# Shaping a minibinder for nitroreductase A

The target is nitroreductase A from Opalinidae sp.

Target sequence: MSKTFLEVIDSRISATQFSDKPVSDEIINQILQILSKCPTARNAHCYHICVVKDEKLKQQVAEHSNNQMWIASAPVLLVFFRDIKKRREVTGSDAEEHFSLVDATIACTYAQLAVENLGLKSRWIGGIDNVNMHKLFGLNPLFVATSVLPIGYVNSELKHNHQPYDMKTVTTFH

Starting binder sequence: SKEEEALEEAGFNQSPLMLEAAANFVEAIAEKQGDTSDSSRKRIAKELAKMTTDELIKAIEDFYNN

Here is the predicted structure of the unmutated complex.
């Protein structure tokens, strides 16, 4: 059933079209269980995740994602927030507040890989209304949105023709 | 935003994330009070700018937990 890690990496393709097959709560819970193991600063998991299946709320999330309305066609969205208060509680100051972004980003990255491993597709959406997304969920403004992850099955095999990035351009050896 | 500008004019000196949270809070307070005028926002911003980060976090939580 599960793929090898290299198969997950090789098969990962961003999807913008999803089938109408629903994503079960069991699958969503498996994704969350994988996220429970992701690395975080001080092991504190200073992020929050809203799981969205409600059709009206999905449309509102898409509107808050620069009006990318295709997002609402996904059976489920994960909306990731950094948790500013929790980070400050862990450290006693705001000196390390940036690690809430790191935590939320790592969690979303793990979610993309978990989604691939479970036979689904997703797309990382960063073009979002970071400042107002929390209002859709009754959260206070100490929760700041970082990404939206539409998740679903796809009807056909997705292909891309990108070559792997040339790591020499971003790597030095010492 | 107008709220961020009012906070900065009032001497708000906390992190950029706290500035964004505070700006959102100014608007929420103004809406609840029924007065979203620029003078109301500036008055609210002056009050928030006096708070420490811990005081502001507690004020936000108290507002949203009621």
């Amino acid at each position: 059933m599960s793929k090898t890690f290299l198969e997950v990496i090789d098969s990962r393709i961003s999807a913008t079209q999803f089938s109408d097959k629903p994503v079960s709560d069991e699958i969503i819970n498996q994704i969350l269980q994988i996220l429970s193991k992701c690395p975080t600063a001080r092991n504190a998991h200073c992020y929050h995740i809203c799981v969205v299946k409600d059709e009206k709320l999905k449309q509102q999330v898409a509107e808050h994602s620069n009006n990318q309305m295709w997002i609402a066609s996904a059976p489920v969205l994960l909306v990731f927030f950094r948790d500013i208060k929790k980070r400050r509680e862990v450290t006693g100051s705001d000196a390390e507040e940036h690690f809430s972004l790191v935590d939320a980003t790592i969690a979303c990255t793990y979610a993309q890989l978990a989604v691939e491993n479970l036979g689904l597709k997703s797309r990382w959406i960063g073009g979002i209304d970071n400042v107002n997304m929390h209002k859709l969920f009754g959260l206070n403004p100490l929760f700041v949105a970082t990404s939206v992850l539409p998740i679903g099955y796809v009807n056909s095999e997705l292909k891309h023709n990108h070559q792997p990035y040339d790591m020499k351009t971003v790597t030095t050896f010492h | 935003s107008k709220e961020e500008e009012a906070l900065e004019e009032a001497g708000f000196n906390q992190s950029p994330l706290m500035l964004e949270a505070a700006a959102n809070f100014v608007e929420a307070i103004a809406e609840k009070q029924g007065d979203t005028s620029d003078s109301s926002r500036k008055r609210i911003a002056k009050e928030l700018a006096k708070m420490t980060t811990d005081e502001l976090i507690k004020a936000i939580e108290d507002f949203y937990n009621n």

All structures and effects on binding described here are computed predictions, not measurements.

## Helices 2 and 4 of the binder

Does I60->D give the target a stronger partner than the starting design, our first template? No, it is predicted to give a weaker one. I60, in binder helix 4, rests against the target's loop residues N140, P141 and L142. With aspartate there, the binder cannot be placed reliably. Burying a charge against this largely nonpolar patch is probably costly, and the template keeps I60.

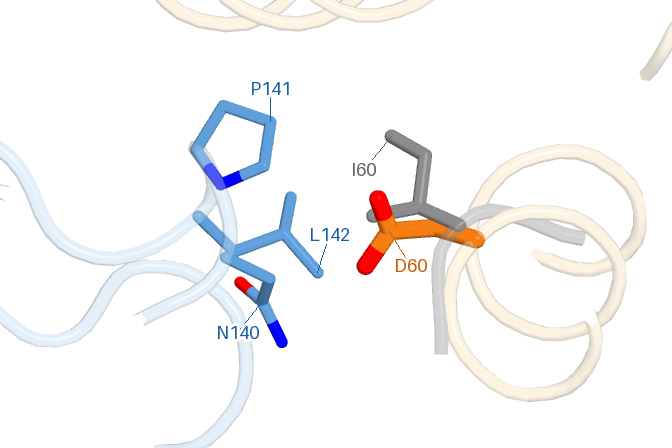
I60->D is overlaid on the earlier design's pose, with the old side chain gray, the new one orange and target residues N140, P141 and L142 blue. Dashes in these pictures mark polar contacts in a single prediction; some don't hold up in repeat predictions, and the text doesn't count them.

Should I57->M be considered a gain-of-binding variant? Yes, it is predicted to gain binding. In helix 4, isoleucine touches the target's K85 and L142, while methionine keeps both and also reaches R88. Its longer, flexible side chain may fit better along the hydrocarbon stems of lysine and arginine. This variant becomes the template.

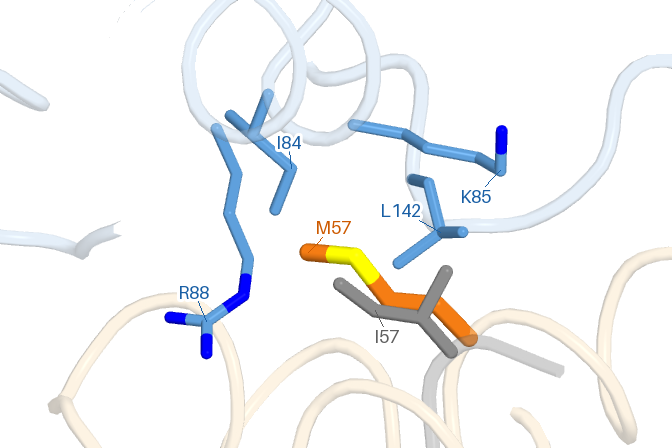
I57->M is shown with target residues I84, K85, R88 and L142.

How does L17->D + E27->D + D54->E rate as a modification to binding? Harmful, most likely, according to the prediction. In helix 2, L17 lies against the target's I84 and E97. Aspartate keeps these neighbours and forms a salt bridge to target R82, but brings its negative charge close to that of E97. Meanwhile, binder positions 27 and 54 lose their salt bridges to target K135 and R88, respectively, and binder N24 loses its hydrogen bond to target H134. Any of these could contribute, and none of the changes is kept.

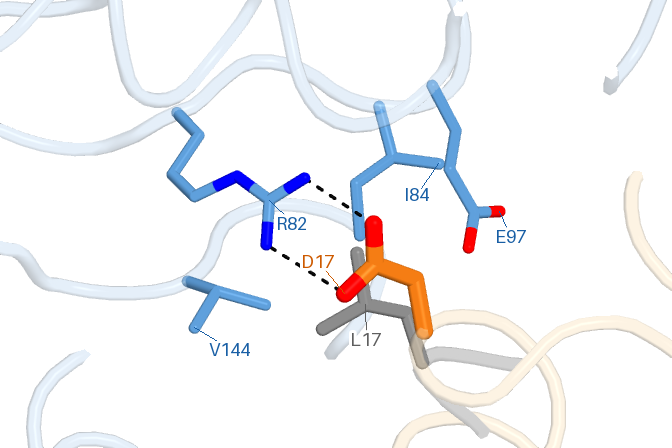
L17->D is shown with target residues R82, I84, E97 and V144.

Which bin fits L17->F + E27->D + T53->R: stronger binder, weaker binder or no change? Weaker binder, by a large predicted margin. In the template, these positions meet the target's I84 and E97, K135, and R88, respectively, but the variant has no dependable placement. Phenylalanine might crowd its site, aspartate might fall short of K135, and arginine might repel R88. This round cannot separate those possibilities, and the template stands.

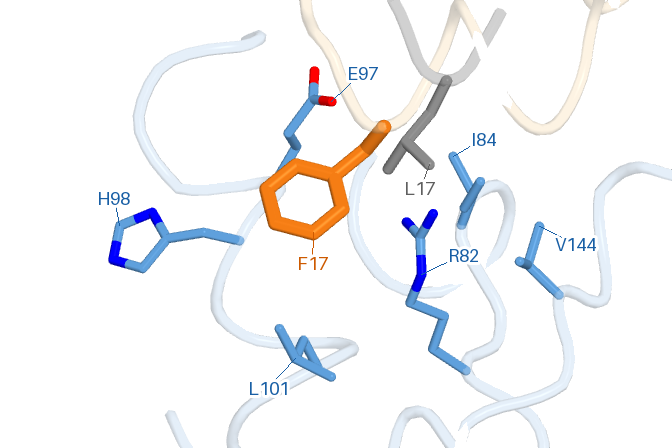
L17->F is shown among target residues including R82, I84, E97 and V144.

True or false: would E20->Q outperform the template in binding the target? True, it is predicted to do so. Both side chains touch the target's V131 from helix 2, so the contacts do not explain the gain. One possibility is that a neutral amide is easier to hold beside valine than a charged group of similar size. Q20 is carried forward.

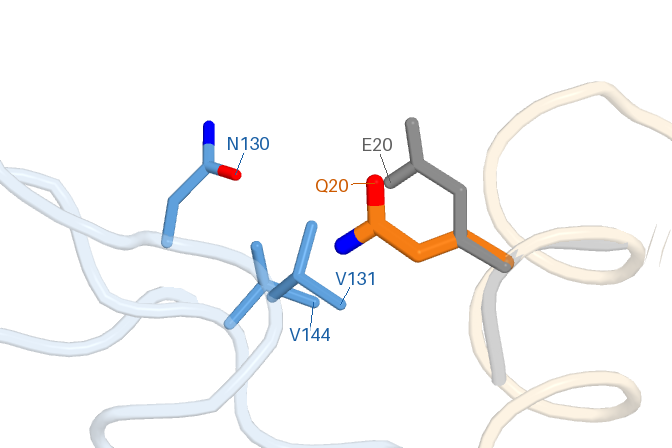
E20->Q is shown with target residues N130, V131 and V144.

Could you check whether E61->M gives the target a stronger partner than the template? No, the computed result is a weaker one. E61, in helix 4, lies along the target's K85 and forms a salt bridge with it. Methionine preserves the packing alone, apparently with nothing in this variant to make up for the missing charge pair. The change is dropped.

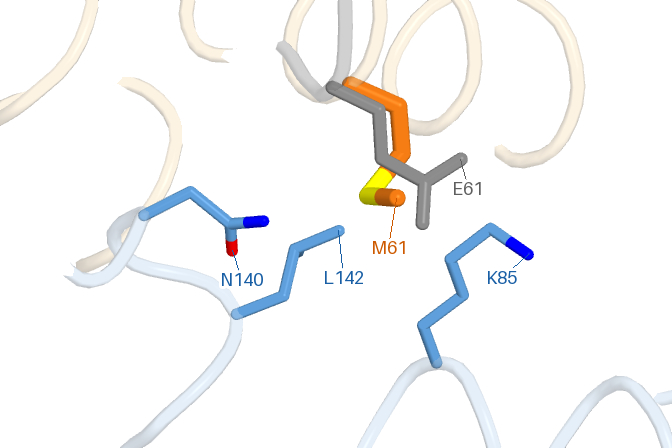
E61->M is shown with target residues K85, N140 and L142.

## Along the face of helix 2

Should L17->V count as a gain-of-binding variant? No, its predicted effect is neutral. Valine meets the target's I84 and E97 as leucine does, suggesting that a smaller aliphatic side chain can do the same job. Binder Q20 also picks up a hydrogen bond to the backbone of target N130, without evident benefit. The template retains L17.

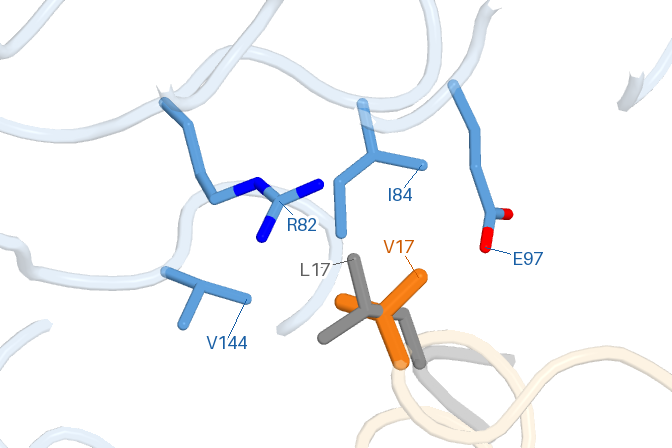
L17->V is shown with target residues R82, I84, E97 and V144.

How would you rate A21->N as a modification to binding? Most likely harmful, and the predicted loss is large. The small methyl group of A21 sits against the target's P141, whereas the asparagine variant finds no convincing bound arrangement. A larger, polar side chain probably fits poorly at such a close approach. A21 stays.

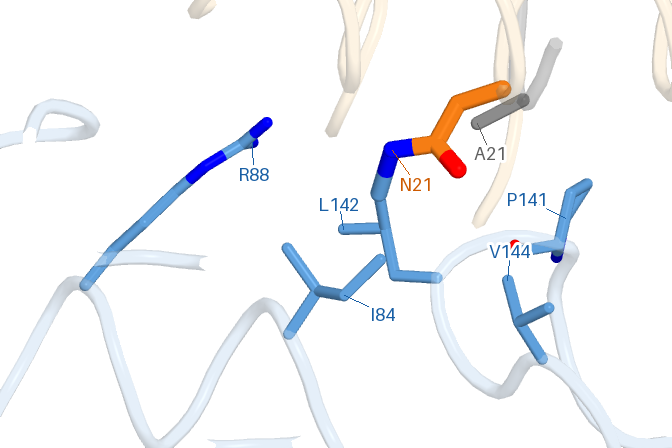
A21->N is shown among target residues including P141, L142 and V144.

Where does N24->L belong: stronger binder, weaker binder or no change? Stronger binder, as modelled. N24 hydrogen-bonds to the target's H134 and the backbone of V131, and also touches P141. Leucine gives up the hydrogen bonds and nestles against V131, H134 and P141. Because polar groups must shed water to bond across an interface, nonpolar packing may be the better bargain here. L24 joins the template.

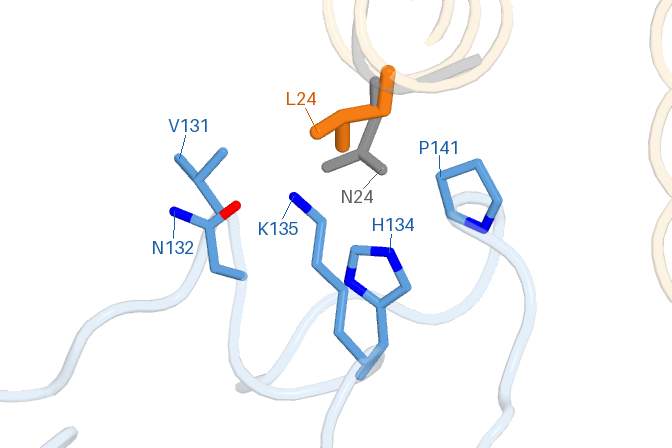
N24->L is shown with target residues V131, N132, H134, K135 and P141.

## Helix 2 and the margins of the interface

True or false: would K50->A bind the target better than the template does? False, the two are predicted to tie. Position 50 lies in binder helix 3, where neither lysine nor alanine makes lasting contact with the target, which probably explains the indifference. The template keeps K50.

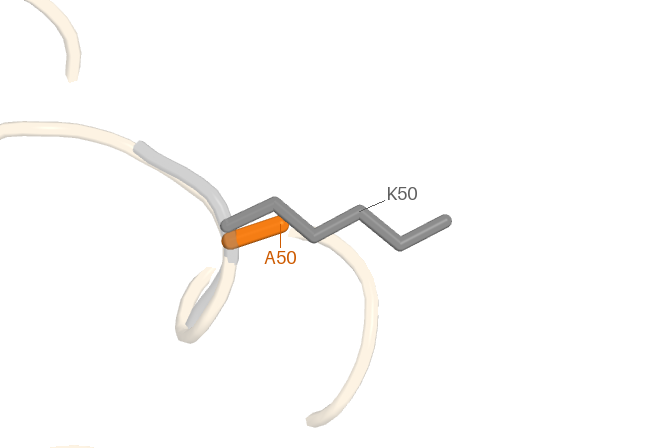
K50->A is shown with no target residue close enough to be drawn.

Does L17->I + Q20->Y + M57->I give the target a stronger partner? No, it is predicted to give a much weaker one. I17 adds target R82 to its neighbours. Y20 trades packing against target V131 for N130 and V144, and hydrogen-bonds to the backbone of N130 and V131, while binder S15 gains contact with target D94. However, I57 no longer reaches target I84 or R88, and binder E27 loses its salt bridge to target K135. Undoing the earlier methionine gain plausibly contributes, though no change is isolated here. Added contacts need not improve a design, and the template stands.

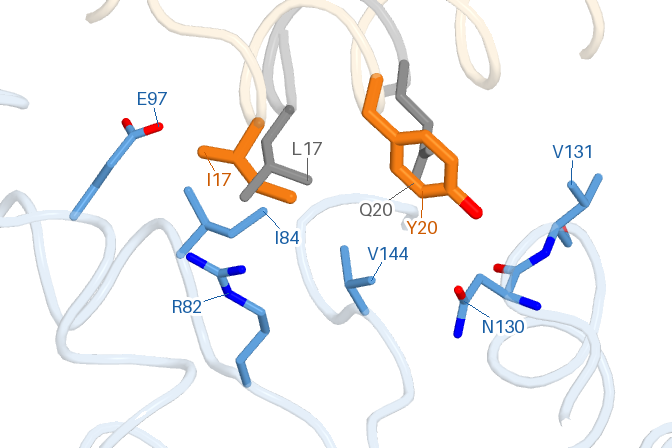
L17->I + Q20->Y is shown with target residues R82, I84, E97, N130, V131 and V144.

Is T52->S a gain-of-binding variant? No, predicted binding is about the same. This binder loop position has no persistent contact with the target before or after, so removing threonine's methyl group seems to matter little. T52 remains.

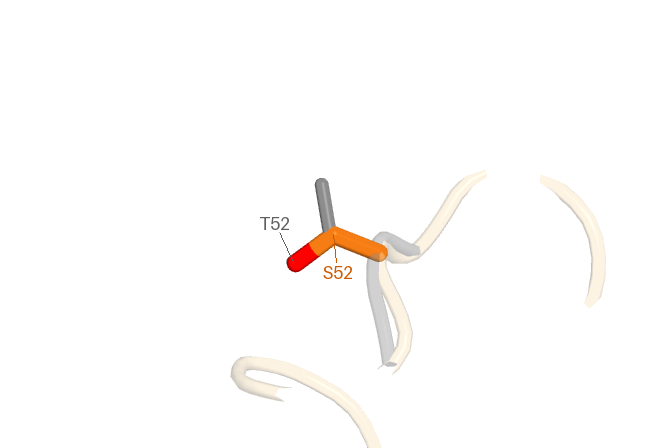
T52->S is shown with no target residue near enough to appear.

How does Q20->F rate as a modification to binding? Very harmful, most likely, going by the prediction. Glutamine touches the target's V131, and phenylalanine extends that contact to N130 and V144, so the contacts alone do not explain the loss. The tyrosine-containing variant also fared badly, which hints that a bulky ring here disturbs how helix 2 sits. Q20 is retained.

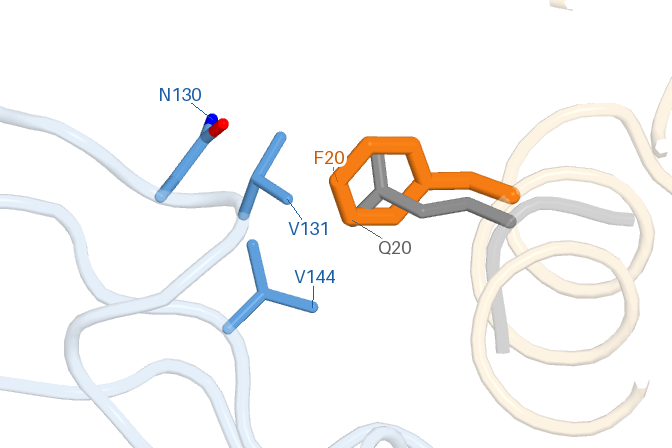
Q20->F is shown with target residues N130, V131 and V144.

## Around the target's K85, R88 and K135

Which bin suits R41->V + A59->S + E61->V: stronger binder, weaker binder or no change? Stronger binder, by prediction. Position 41 in helix 3 and position 59 in helix 4 make no lasting target contact before or after. V61 still touches target K85 but gives up the salt bridge. Elsewhere, the binder's terminal N66 gains hydrogen bonds to target N140 and to the backbone of G138 and N140. This anchoring, absent with E61->M, may outweigh the lost charge pair, but no single change can take the credit. All three enter the template.

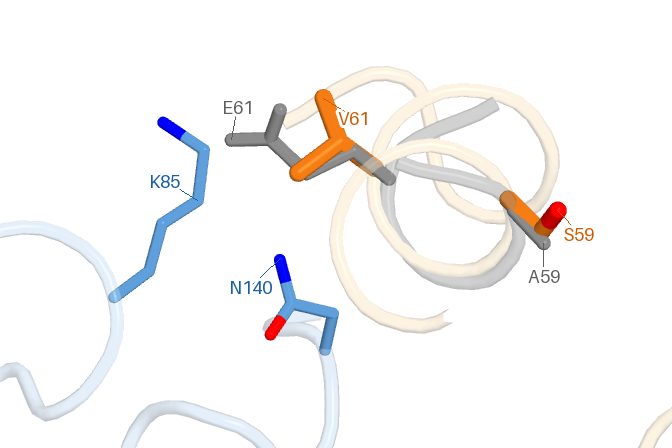
E61->V + A59->S is shown with target residues K85 and N140.

True or false: would M18->A + D54->S + I60->L outperform the template? False, it is predicted to bind far less well. In the template, M18 touches target L142, D54 pairs with target R88, and I60 covers the target's loop from N140 to L142. The variant cannot be positioned with confidence. Shrinking one side chain, removing a charge and altering the branching of another could each undermine the fit, and all are discarded.

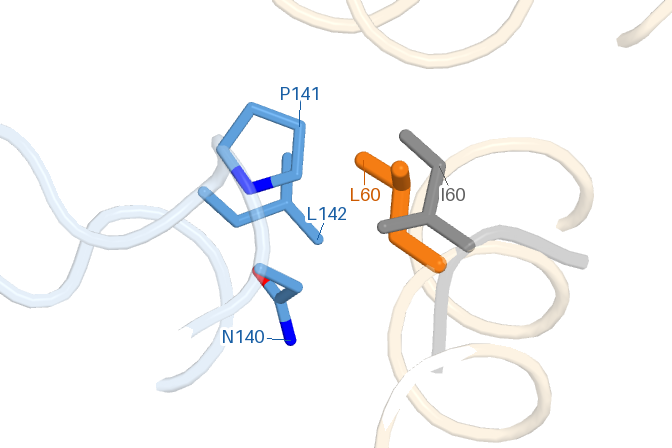
I60->L is overlaid on the earlier design's pose beside target residues N140, P141 and L142.

Would D54->Q give the target a stronger partner than the template? No, a weaker one is expected. Aspartate in helix 4 forms a salt bridge with the target's R88, while neutral glutamine holds no stable contact. Binder M57 also loses target I84, and binder N66 loses its hydrogen bonds to the target's backbone. The charge pair may help seat the whole helix, and D54 stays.

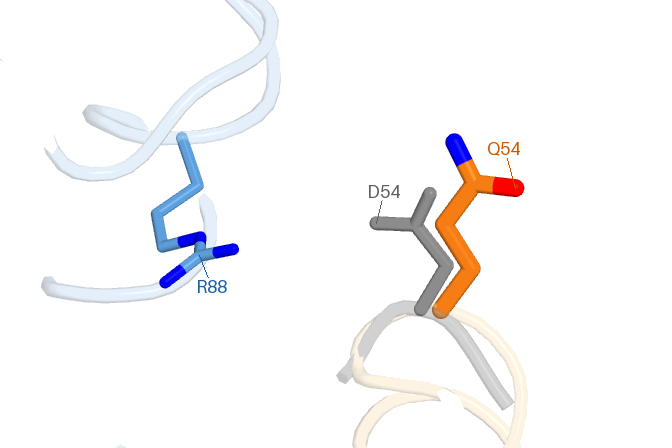
D54->Q is shown with target residue R88.

Should E27->K be considered a gain-of-binding variant? No, it is predicted to lose binding. E27, in helix 2, pairs with the target's K135, whereas lysine carries the same charge as that partner and settles on no other. Binder L17 gains target R82, but binder L24 loses target H134 and the bonds from N66 to the target's backbone disappear. Charge reversal is the likely cause, and E27 is kept.

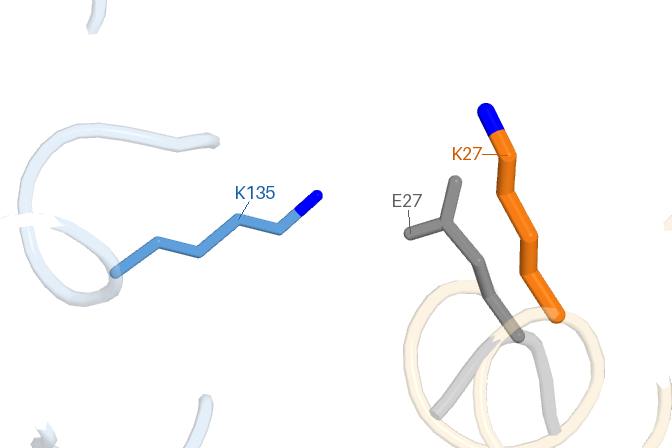
E27->K is shown with target residue K135.

How would you rate T53->W as a modification to binding? Harmful, most likely, with a large computed loss. Both side chains touch the target's R88 from helix 4. With tryptophan, however, binder M57 loses target I84 and binder N66 no longer bonds to the backbone of target G138 and N140. The large ring may nudge the helix out of position. The template keeps T53.

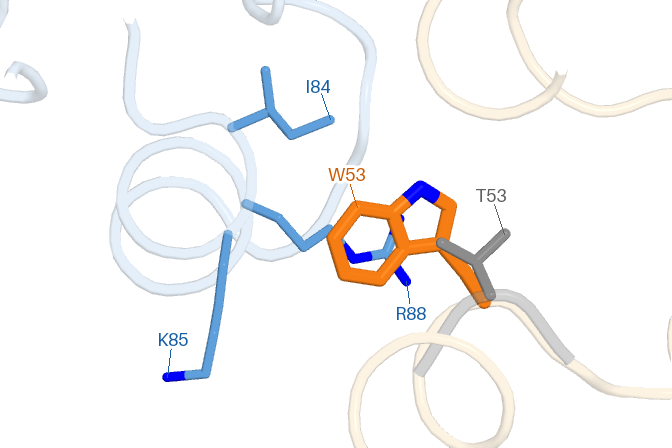
T53->W is shown with target residues I84, K85 and R88.

## The interface as a whole

The best design carries E20->Q + N24->L + R41->V + I57->M + A59->S + E61->V. It is predicted to bind far better than the starting design, with a confidently modelled interface.

Final binder sequence: SKEEEALEEAGFNQSPLMLQAAALFVEAIAEKQGDTSDSSVKRIAKELAKMTTDELMKSIVDFYNN

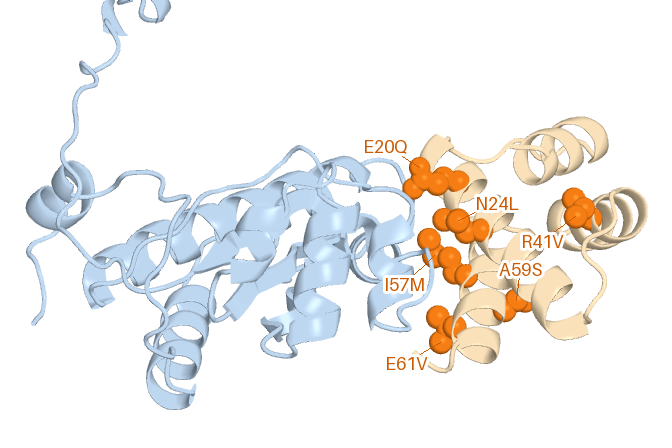
The final complex shows the target in pale blue and the binder in pale orange, with side chains that differ from the start as orange spheres.

The predictions favor a binder that covers the target's loop from N140 to L142 with closely fitting, largely nonpolar side chains: M18, a small A21 and L24 from helix 2, and M57, I60 and Y64 from helix 4. Methionine at 57 also reaches the target's helix at I84, K85 and R88. Leucine or valine serves at binder position 17, and neutral glutamine is preferred at 20.

Around this core, the predictions favor binder E27 opposite target K135 and binder D54 opposite target R88. Valine at 61 is supported only alongside its companion changes, in a design where binder N66 hydrogen-bonds to the target's loop. They argue against aromatic bulk at binder positions 20 and 53, a larger polar residue at 21, a negative charge at 60, and giving up the acidic side chains at 27 and 54.